Reading side-chain swaps in a nanobody against a Bacillota phage protein

The target is a phage protein from Bacillota, possibly just one domain of it.

Target sequence: MLKQKTVKINGKEFTIQRIPFKSYMDMIDRHSNKYGILMKSPYIEELFKHCVINPKIKMSDFDDDFETAGKLVNEIESFLQTKVNPSSSEKESKE

Starting nanobody (VHH), numbered sequentially rather than by an antibody scheme: QVQLVESGGGLVQPGGSLRLSCAASGFTFVNYSMNWYRQVPGQGLEWVTSIRLTGTTDYADSVKGRFTVSRDNPKSTVSLQMNSLKPEDTGVYYCMARAGTVSGIVHWGQGTQVTVSS

Predicted complex (target, then binder):
Amino acid sequence: MLKQKTVKINGKEFTIQRIPFKSYMDMIDRHSNKYGILMKSPYIEELFKHCVINPKIKMSDFDDDFETAGKLVNEIESFLQTKVNPSSSEKESKE
Amino acid sequence: QVQLVESGGGLVQPGGSLRLSCAASGFTFVNYSMNWYRQVPGQGLEWVTSIRLTGTTDYADSVKGRFTVSRDNPKSTVSLQMNSLKPEDTGVYYCMARAGTVSGIVHWGQGTQVTVSS
Repeated sequence: MLKQKTVKINGKEFTIQRIPFKSYMDMIDRHSNKYGILMKSPYIEELFKHCVINPKIKMSDFDDDFETAGKLVNEIESFLQTKVNPSSSEKESKE
Repeated sequence: QVQLVESGGGLVQPGGSLRLSCAASGFTFVNYSMNWYRQVPGQGLEWVTSIRLTGTTDYADSVKGRFTVSRDNPKSTVSLQMNSLKPEDTGVYYCMARAGTVSGIVHWGQGTQVTVSS
């Protein structure tokens, strides 16, 4: 079971989940152009699909709230790129 | 404290070879695409090659078949093998790292001189 956490963004709760390192590398590579520049729309769409467990969301849910979408992407990216530390008090549990 | 340090430049005759290296520190190397750019005298900054997180490579047409980029994630290094060098390859070669995130933050090295002359 991959690690999850719940974040609150502008009064809304999201449960986000890590993905396997290879899956994350493949996602970035798949959506990068030849200069190594990440193509944002398809990347964010795939990121939400695989990393946001609850609620079920799609890009259009944020048409009136760009700030929440941007903060959610940042929270997911931070969660994926941060080492899991045994000294953390956060419980690593799954429902 | 982010650093990209290029090395391996020098003077070489046409048809010769050089191997450039770029040592990275201060960031999580595996999460970055790595790139080589060059500043050719009388021209602007030119993209040479990229190597993505998974090792997928791309090359400018002018160097395809002659240059090979590689990365060593455990050592946080990217290398550029340059074969069959031509006078038009003369320039300052820069290593550049681009984050695999929406922000796409970039870091530049200070460059290493490559001179191809008889």

Every structure and binding outcome here comes from prediction, and none has been measured.

The first mutant makes two swaps in the nanobody's CDR3, G100→P and T101→M. G100 only grazes target Y24, I28, L38, Y43 and Q81, while T101 rests against target E77. The pair is predicted to impair binding severely, so the starting design remains the incumbent, the best so far and the base for the next mutant. No reliable bound arrangement emerges. Proline may force a backbone shape that this loop cannot use, though its effect can't be separated from the methionine's.

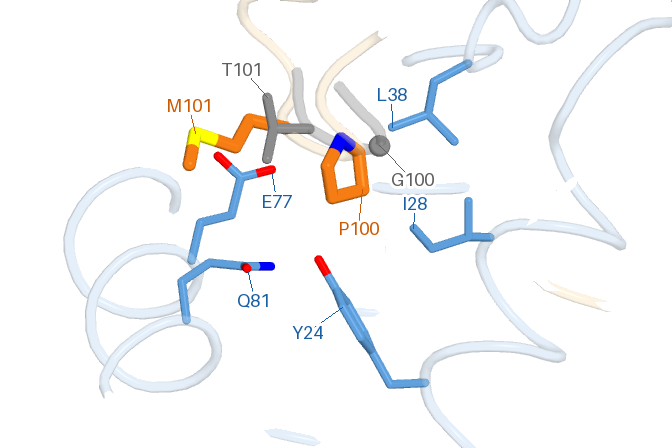
G100→P and T101→M near target Y24, I28, L38, E77 and Q81, with old side chains gray, new ones orange and target residues blue. Only one of the repeated predictions is pictured each time, with dashes for its possible hydrogen bonds; the text goes by what most predictions agree on, which may be fewer bonds.

The same two positions next take G100→F and T101→A, putting a ring on the lightly touching glycine and trimming the threonine beside target E77. Predicted binding is again badly impaired, and the nanobody can't be placed with confidence. Hydrophobic neighbors make position 100 look like a pocket, but there may be no room for a ring.

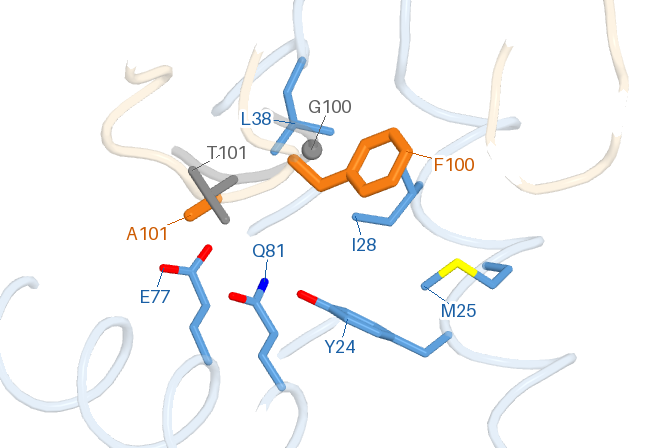
G100→F and T101→A with target Y24, M25, I28, L38, E77 and Q81.

G100→F now comes with two CDR2 swaps, R52→I and T56→V. R52 lies against target D29 and S32 and hydrogen-bonds to their backbones, and T56 hydrogen-bonds to D29. This combination is expected to impair binding heavily. There is no trustworthy complex to inspect, but neither new CDR2 side chain can form a hydrogen bond, which could compound any crowding at position 100.

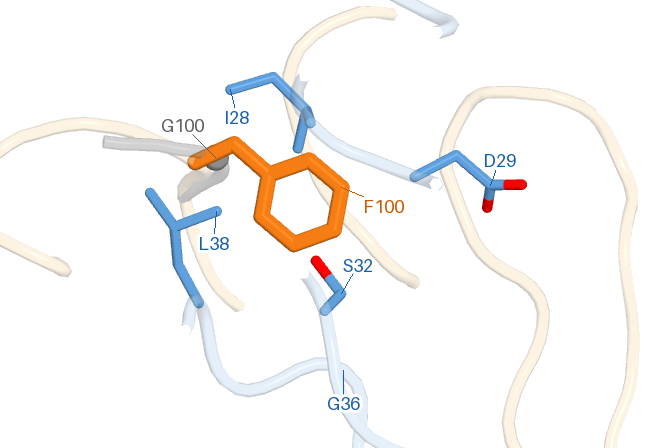
G100→F laid onto the incumbent's pose, with target I28, D29, S32, G36 and L38.

Another mutant pairs T28→G with T101→R. The nanobody's T28, in CDR1, has no steady contact with the target, and T101 leans on target E77. These swaps are predicted to improve binding, and both carry forward in a new incumbent. G28 still has no steady partner. R101 forms a salt bridge with target E77, hydrogen-bonds to N74 and S78, and lies along E77 and Q81. A long, positive side chain suits this acidic and polar stretch of helix, so the arginine is the likelier contributor, although neither swap is tested alone.

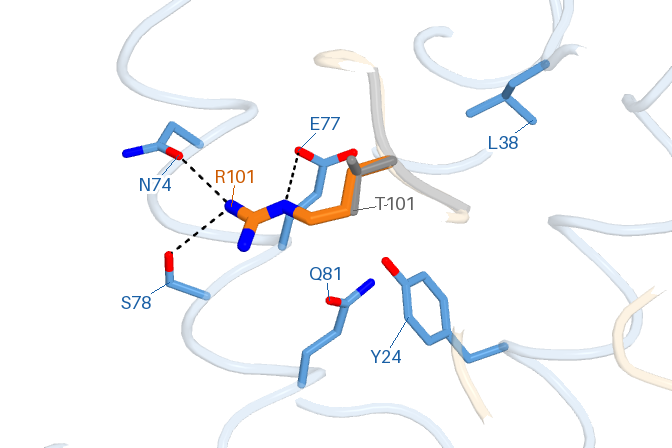
T101→R with target N74, E77, S78 and Q81.

On that background come D58→N, G100→A and R101→I. D58 in CDR2 touches target K34, the G100 backbone now hydrogen-bonds to target Q81, and R101 holds the polar network around target E77. The prediction is a steep impairment of binding, with no dependable docking. Isoleucine cannot replace the arginine's salt bridge or hydrogen bonds, and even a methyl group at position 100 may disturb the loop.

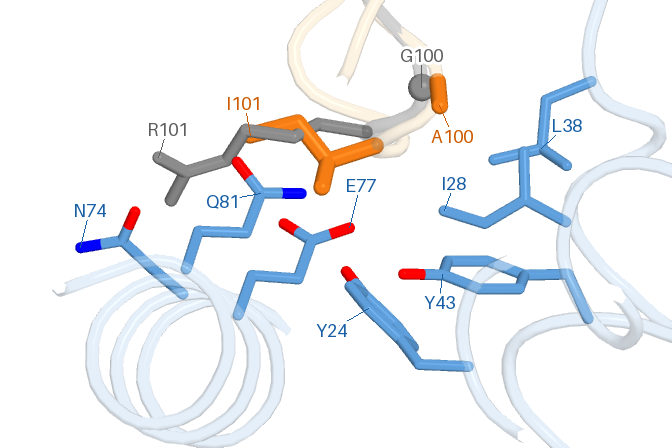
R101→I and G100→A overlaid on the incumbent's pose, with target Y24, L38, N74, E77 and Q81.

R52→S and L53→Y change neighboring CDR2 residues. R52 bonds to the target backbone at D29 and S32, while L53 nestles against target M25 and I28 and reaches D29 with a backbone hydrogen bond. Modelled binding is greatly impaired, and the position of the nanobody becomes uncertain. Serine is probably too short to do the arginine's job, and tyrosine may be too bulky for the leucine's spot.

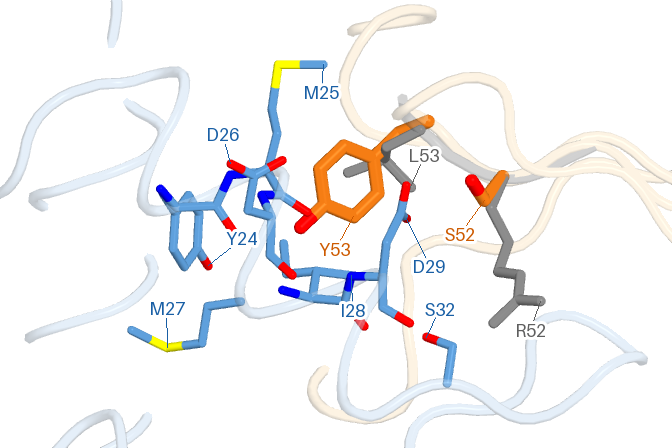
R52→S and L53→Y on the incumbent's pose, with target M25, I28, D29 and S32.

Next are N31→G and R101→M. N31 in CDR1 touches target Q81, and R101 engages target N74, E77, S78 and Q81. The mutant is predicted to impair binding, although it still docks. G31 has no steady contact, and M101 merely rests on E77. Methionine offers much of arginine's length without its charge or hydrogen-bond donors, which suggests that reach alone is not enough. The contact lost at position 31 may also count.

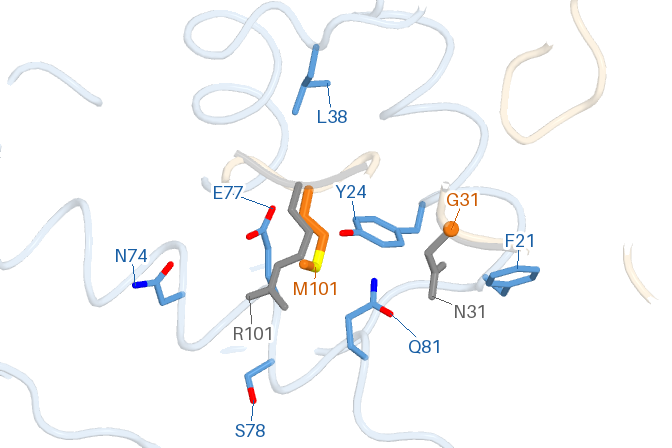
R101→M and N31→G with target F21, Y24, N74, E77, S78 and Q81.

A triple mutant, N31→F, D58→N and R101→I, replaces the residues that meet target Q81, K34 and the E77 patch, respectively. Computed binding is impaired relative to the incumbent. F31 contacts target F21, Y24 and Q81, N58 still touches K34, and I101 keeps only a nonbonded contact with E77. Elsewhere, the nanobody's S33 trades its hydrogen bond to target G36 for simple packing, its R52 gains a salt bridge to target D29, and its L53 and T54 lose their backbone bonds to D29. The lost polar contacts plausibly outweigh the new aromatic ones. Since D58→N and R101→I permit docking here, G100→A looks more suspect in the earlier triple, though F31 could be compensating.

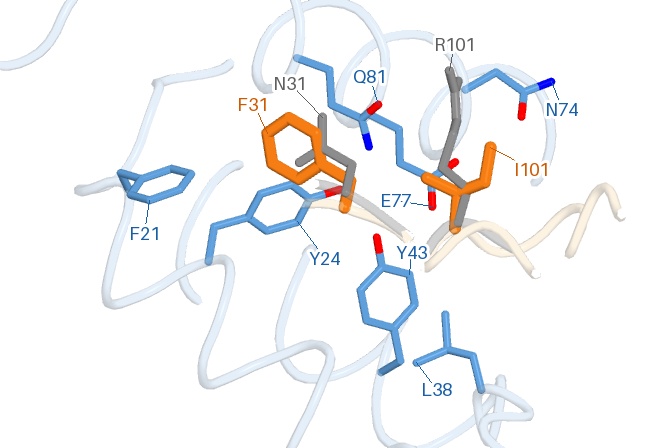
R101→I and N31→F with target F21, Y24, N74, E77 and Q81.

D58→N is then combined with R98→N and R101→T. D58 sits against target K34, R98 in CDR3 against target I37, and R101 against target E77 and its neighbors. A large impairment of binding is predicted, and no convincing complex forms. Both N58 and T101 appear in designs that do dock, so shortening R98 may be the extra burden, perhaps by uncovering I37.

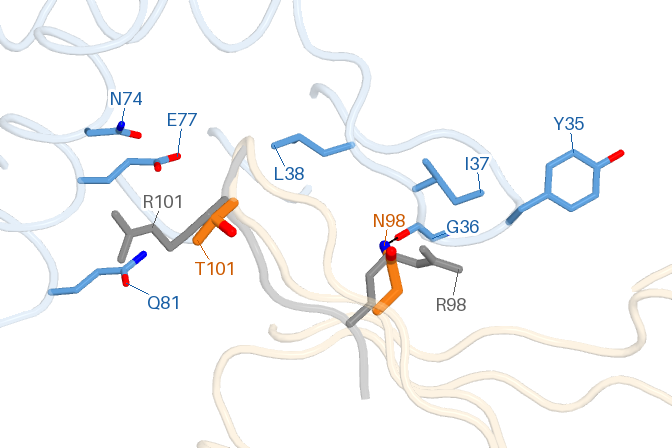
R101→T and R98→N with target Y35, G36, I37, L38 and E77.

The swaps S33→D and R52→K alter two residues that hydrogen-bond to the target backbone, S33 at G36 and R52 at D29 and S32. Together they are expected to impair binding sharply, leaving no credible pose. Aspartate would be a poor partner for a backbone carbonyl, and lysine keeps arginine's charge but lacks its flat array of donors. Either could be responsible.

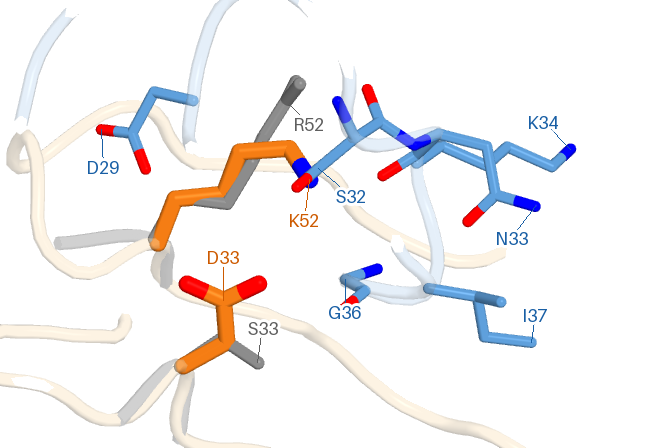
R52→K and S33→D laid onto the incumbent's pose, with target D29, S32, K34 and G36.

Now take T54→V, R101→F and V102→Y. T54 touches target M25 and hydrogen-bonds to D29, and R101 pairs with target E77. V102 sits among target K40, Y43, I44 and V73, with its backbone bonded to E77. Predicted binding is strongly impaired, and the interface can't be modelled reliably. Two polar side chains are gone, and tyrosine may overfill a hollow that suits valine.

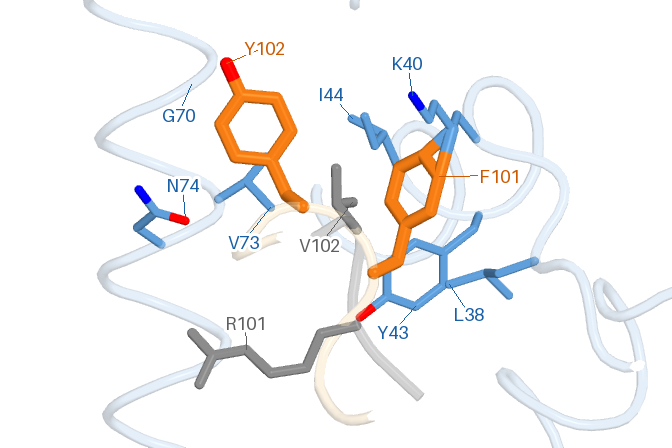
V102→Y and R101→F with target K40, Y43, I44, V73 and N74.

Back in CDR2, R52→G and L53→M replace the arginine that bonds to target D29 and S32 and the leucine that covers target M25 and I28. This is computed to impair binding severely, with no settled placement. Methionine is a fairly mild substitute for leucine, so removing the arginine side chain seems the more probable cause.

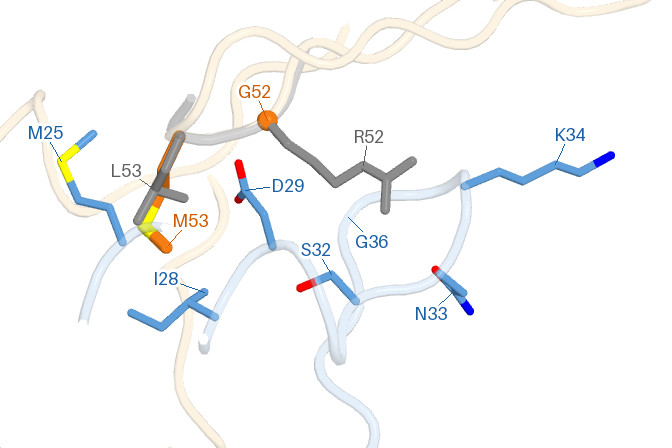
L53→M and R52→G overlaid on the incumbent's pose, with target M25, I28, D29 and S32.

The next mutant carries N31→F, M34→I and I105→V. N31 touches target Q81, while M34 in CDR1 and I105 in CDR3 have no steady target contact. Binding is predicted to improve greatly, and all three swaps join the incumbent. F31 keeps the Q81 contact and adds target F21 and Y24, whereas I34 and V105 remain without steady partners. Two hydrogen bonds to the target backbone disappear, from the nanobody's S33 to G36 and from its R52 to D29. The likely gain is a ring settling against two target aromatics, this time with R101 intact. The other two swaps could help by shaping the loops, which the contacts can't show.

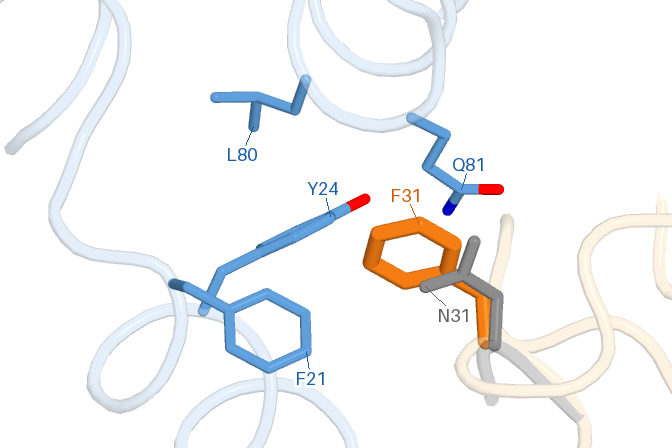
N31→F with target F21, Y24, L80 and Q81.

From this incumbent come F31→W, S50→D and T54→P. F31 meets target F21, Y24 and Q81, S50 bonds to the backbone of target K34, and T54 bonds to target D29 through both side chain and backbone. The set is predicted to impair binding drastically, and no clear binding mode survives. Proline has neither a hydroxyl nor a backbone NH, aspartate may be repelled by the target backbone, and tryptophan may be oversized, so the blame can't be assigned.

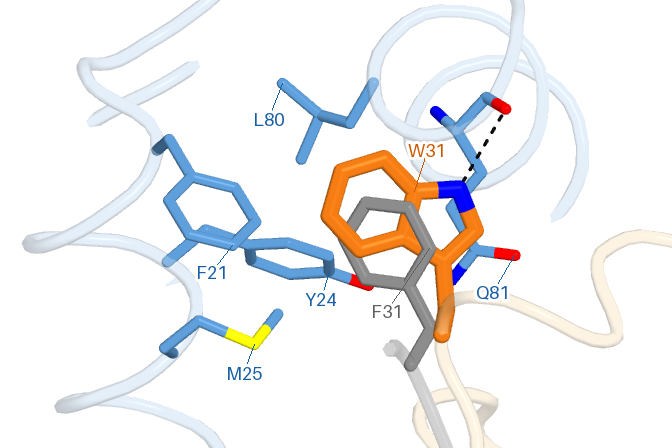
F31→W with target F21, Y24, M25, L80 and Q81.

F31→Q, N35→Q and L53→K follow. F31 lies on the target's aromatic pair, the nanobody's N35 hydrogen-bonds to the backbone of target Y35, and L53 covers target M25 and I28. Expected binding is heavily impaired, without a reliable structure to explain it. Putting polar or charged groups on two hydrophobic patches is probably costly, and the longer Q35 may misplace its amide.

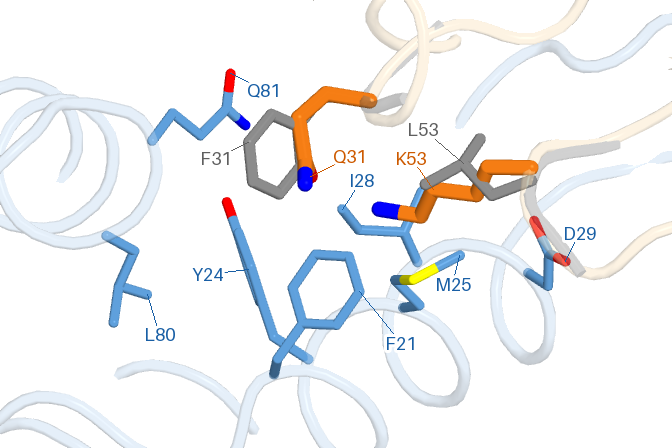
F31→Q and L53→K on the incumbent's pose, with target F21, Y24, M25, I28 and Q81.

Another mutant combines F31→N with R52→L. F31 contacts target F21, Y24 and Q81, and R52 rests on target D29 while bonding to the S32 backbone. The modelled effect is a major impairment of binding, and the docking is again uncertain. Asparagine presumably gives up the aromatic packing, but earlier designs dock with N31, which points to leucine at position 52 as the bigger problem.

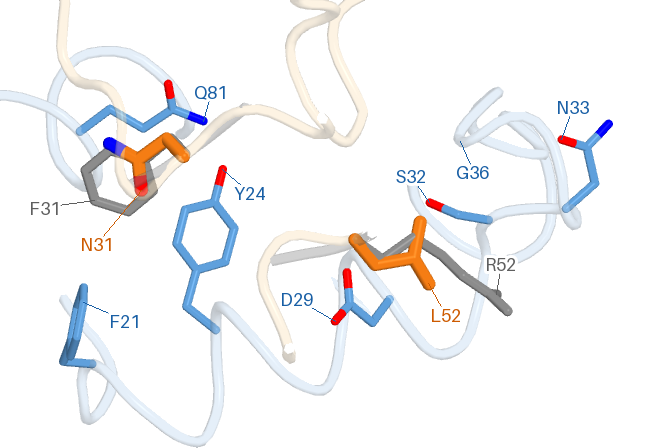
R52→L and F31→N laid onto the incumbent's pose, with target F21, Y24, D29, S32 and Q81.

The best design overall carries T28→G, N31→F, M34→I, T101→R and I105→V. It is predicted to bind far better than the start, and its interface is modelled with confidence.

Final sequence: QVQLVESGGGLVQPGGSLRLSCAASGFGFVFYSINWYRQVPGQGLEWVTSIRLTGTTDYADSVKGRFTVSRDNPKSTVSLQMNSLKPEDTGVYYCMARAGRVSGVVHWGQGTQVTVSS

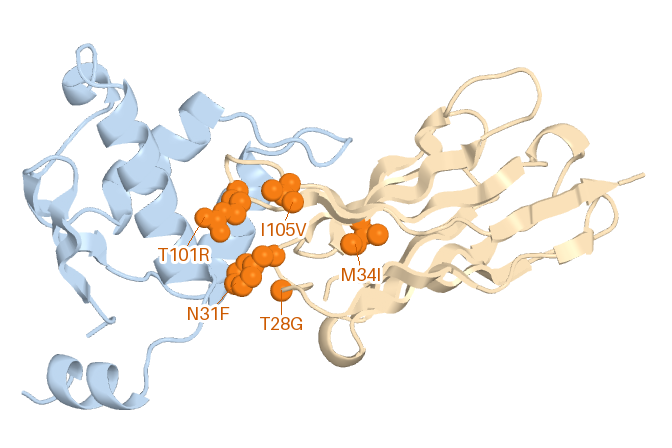
The whole final complex, with the target pale blue, the nanobody pale orange and the side chains that differ from the start as orange spheres.

Against this target, the predictions favor a binder with phenylalanine at 31 against target F21 and Y24, and arginine at 101 to pair with target E77 and bond to N74 and S78. They favor compact hydrophobic residues around these: V30 on target F21 and M25, L53 on target M25 and I28, and V102 among target K40, Y43, I44 and V73. The preferred polar contacts come from R52 and T54 at target D29 and S32, and from N35 and S50 at the backbone of target Y35 and K34. The binder's W47, D58 and R98 also lie against that target loop.

The predictions argue against replacing the binder's G100 or R52, removing the charge at 101, or putting bulky or charged groups where L53 and V102 sit. Every swap here comes with at least one other, so these preferences are inferences, best supported at 52, 100 and 101, where several different replacements point the same way.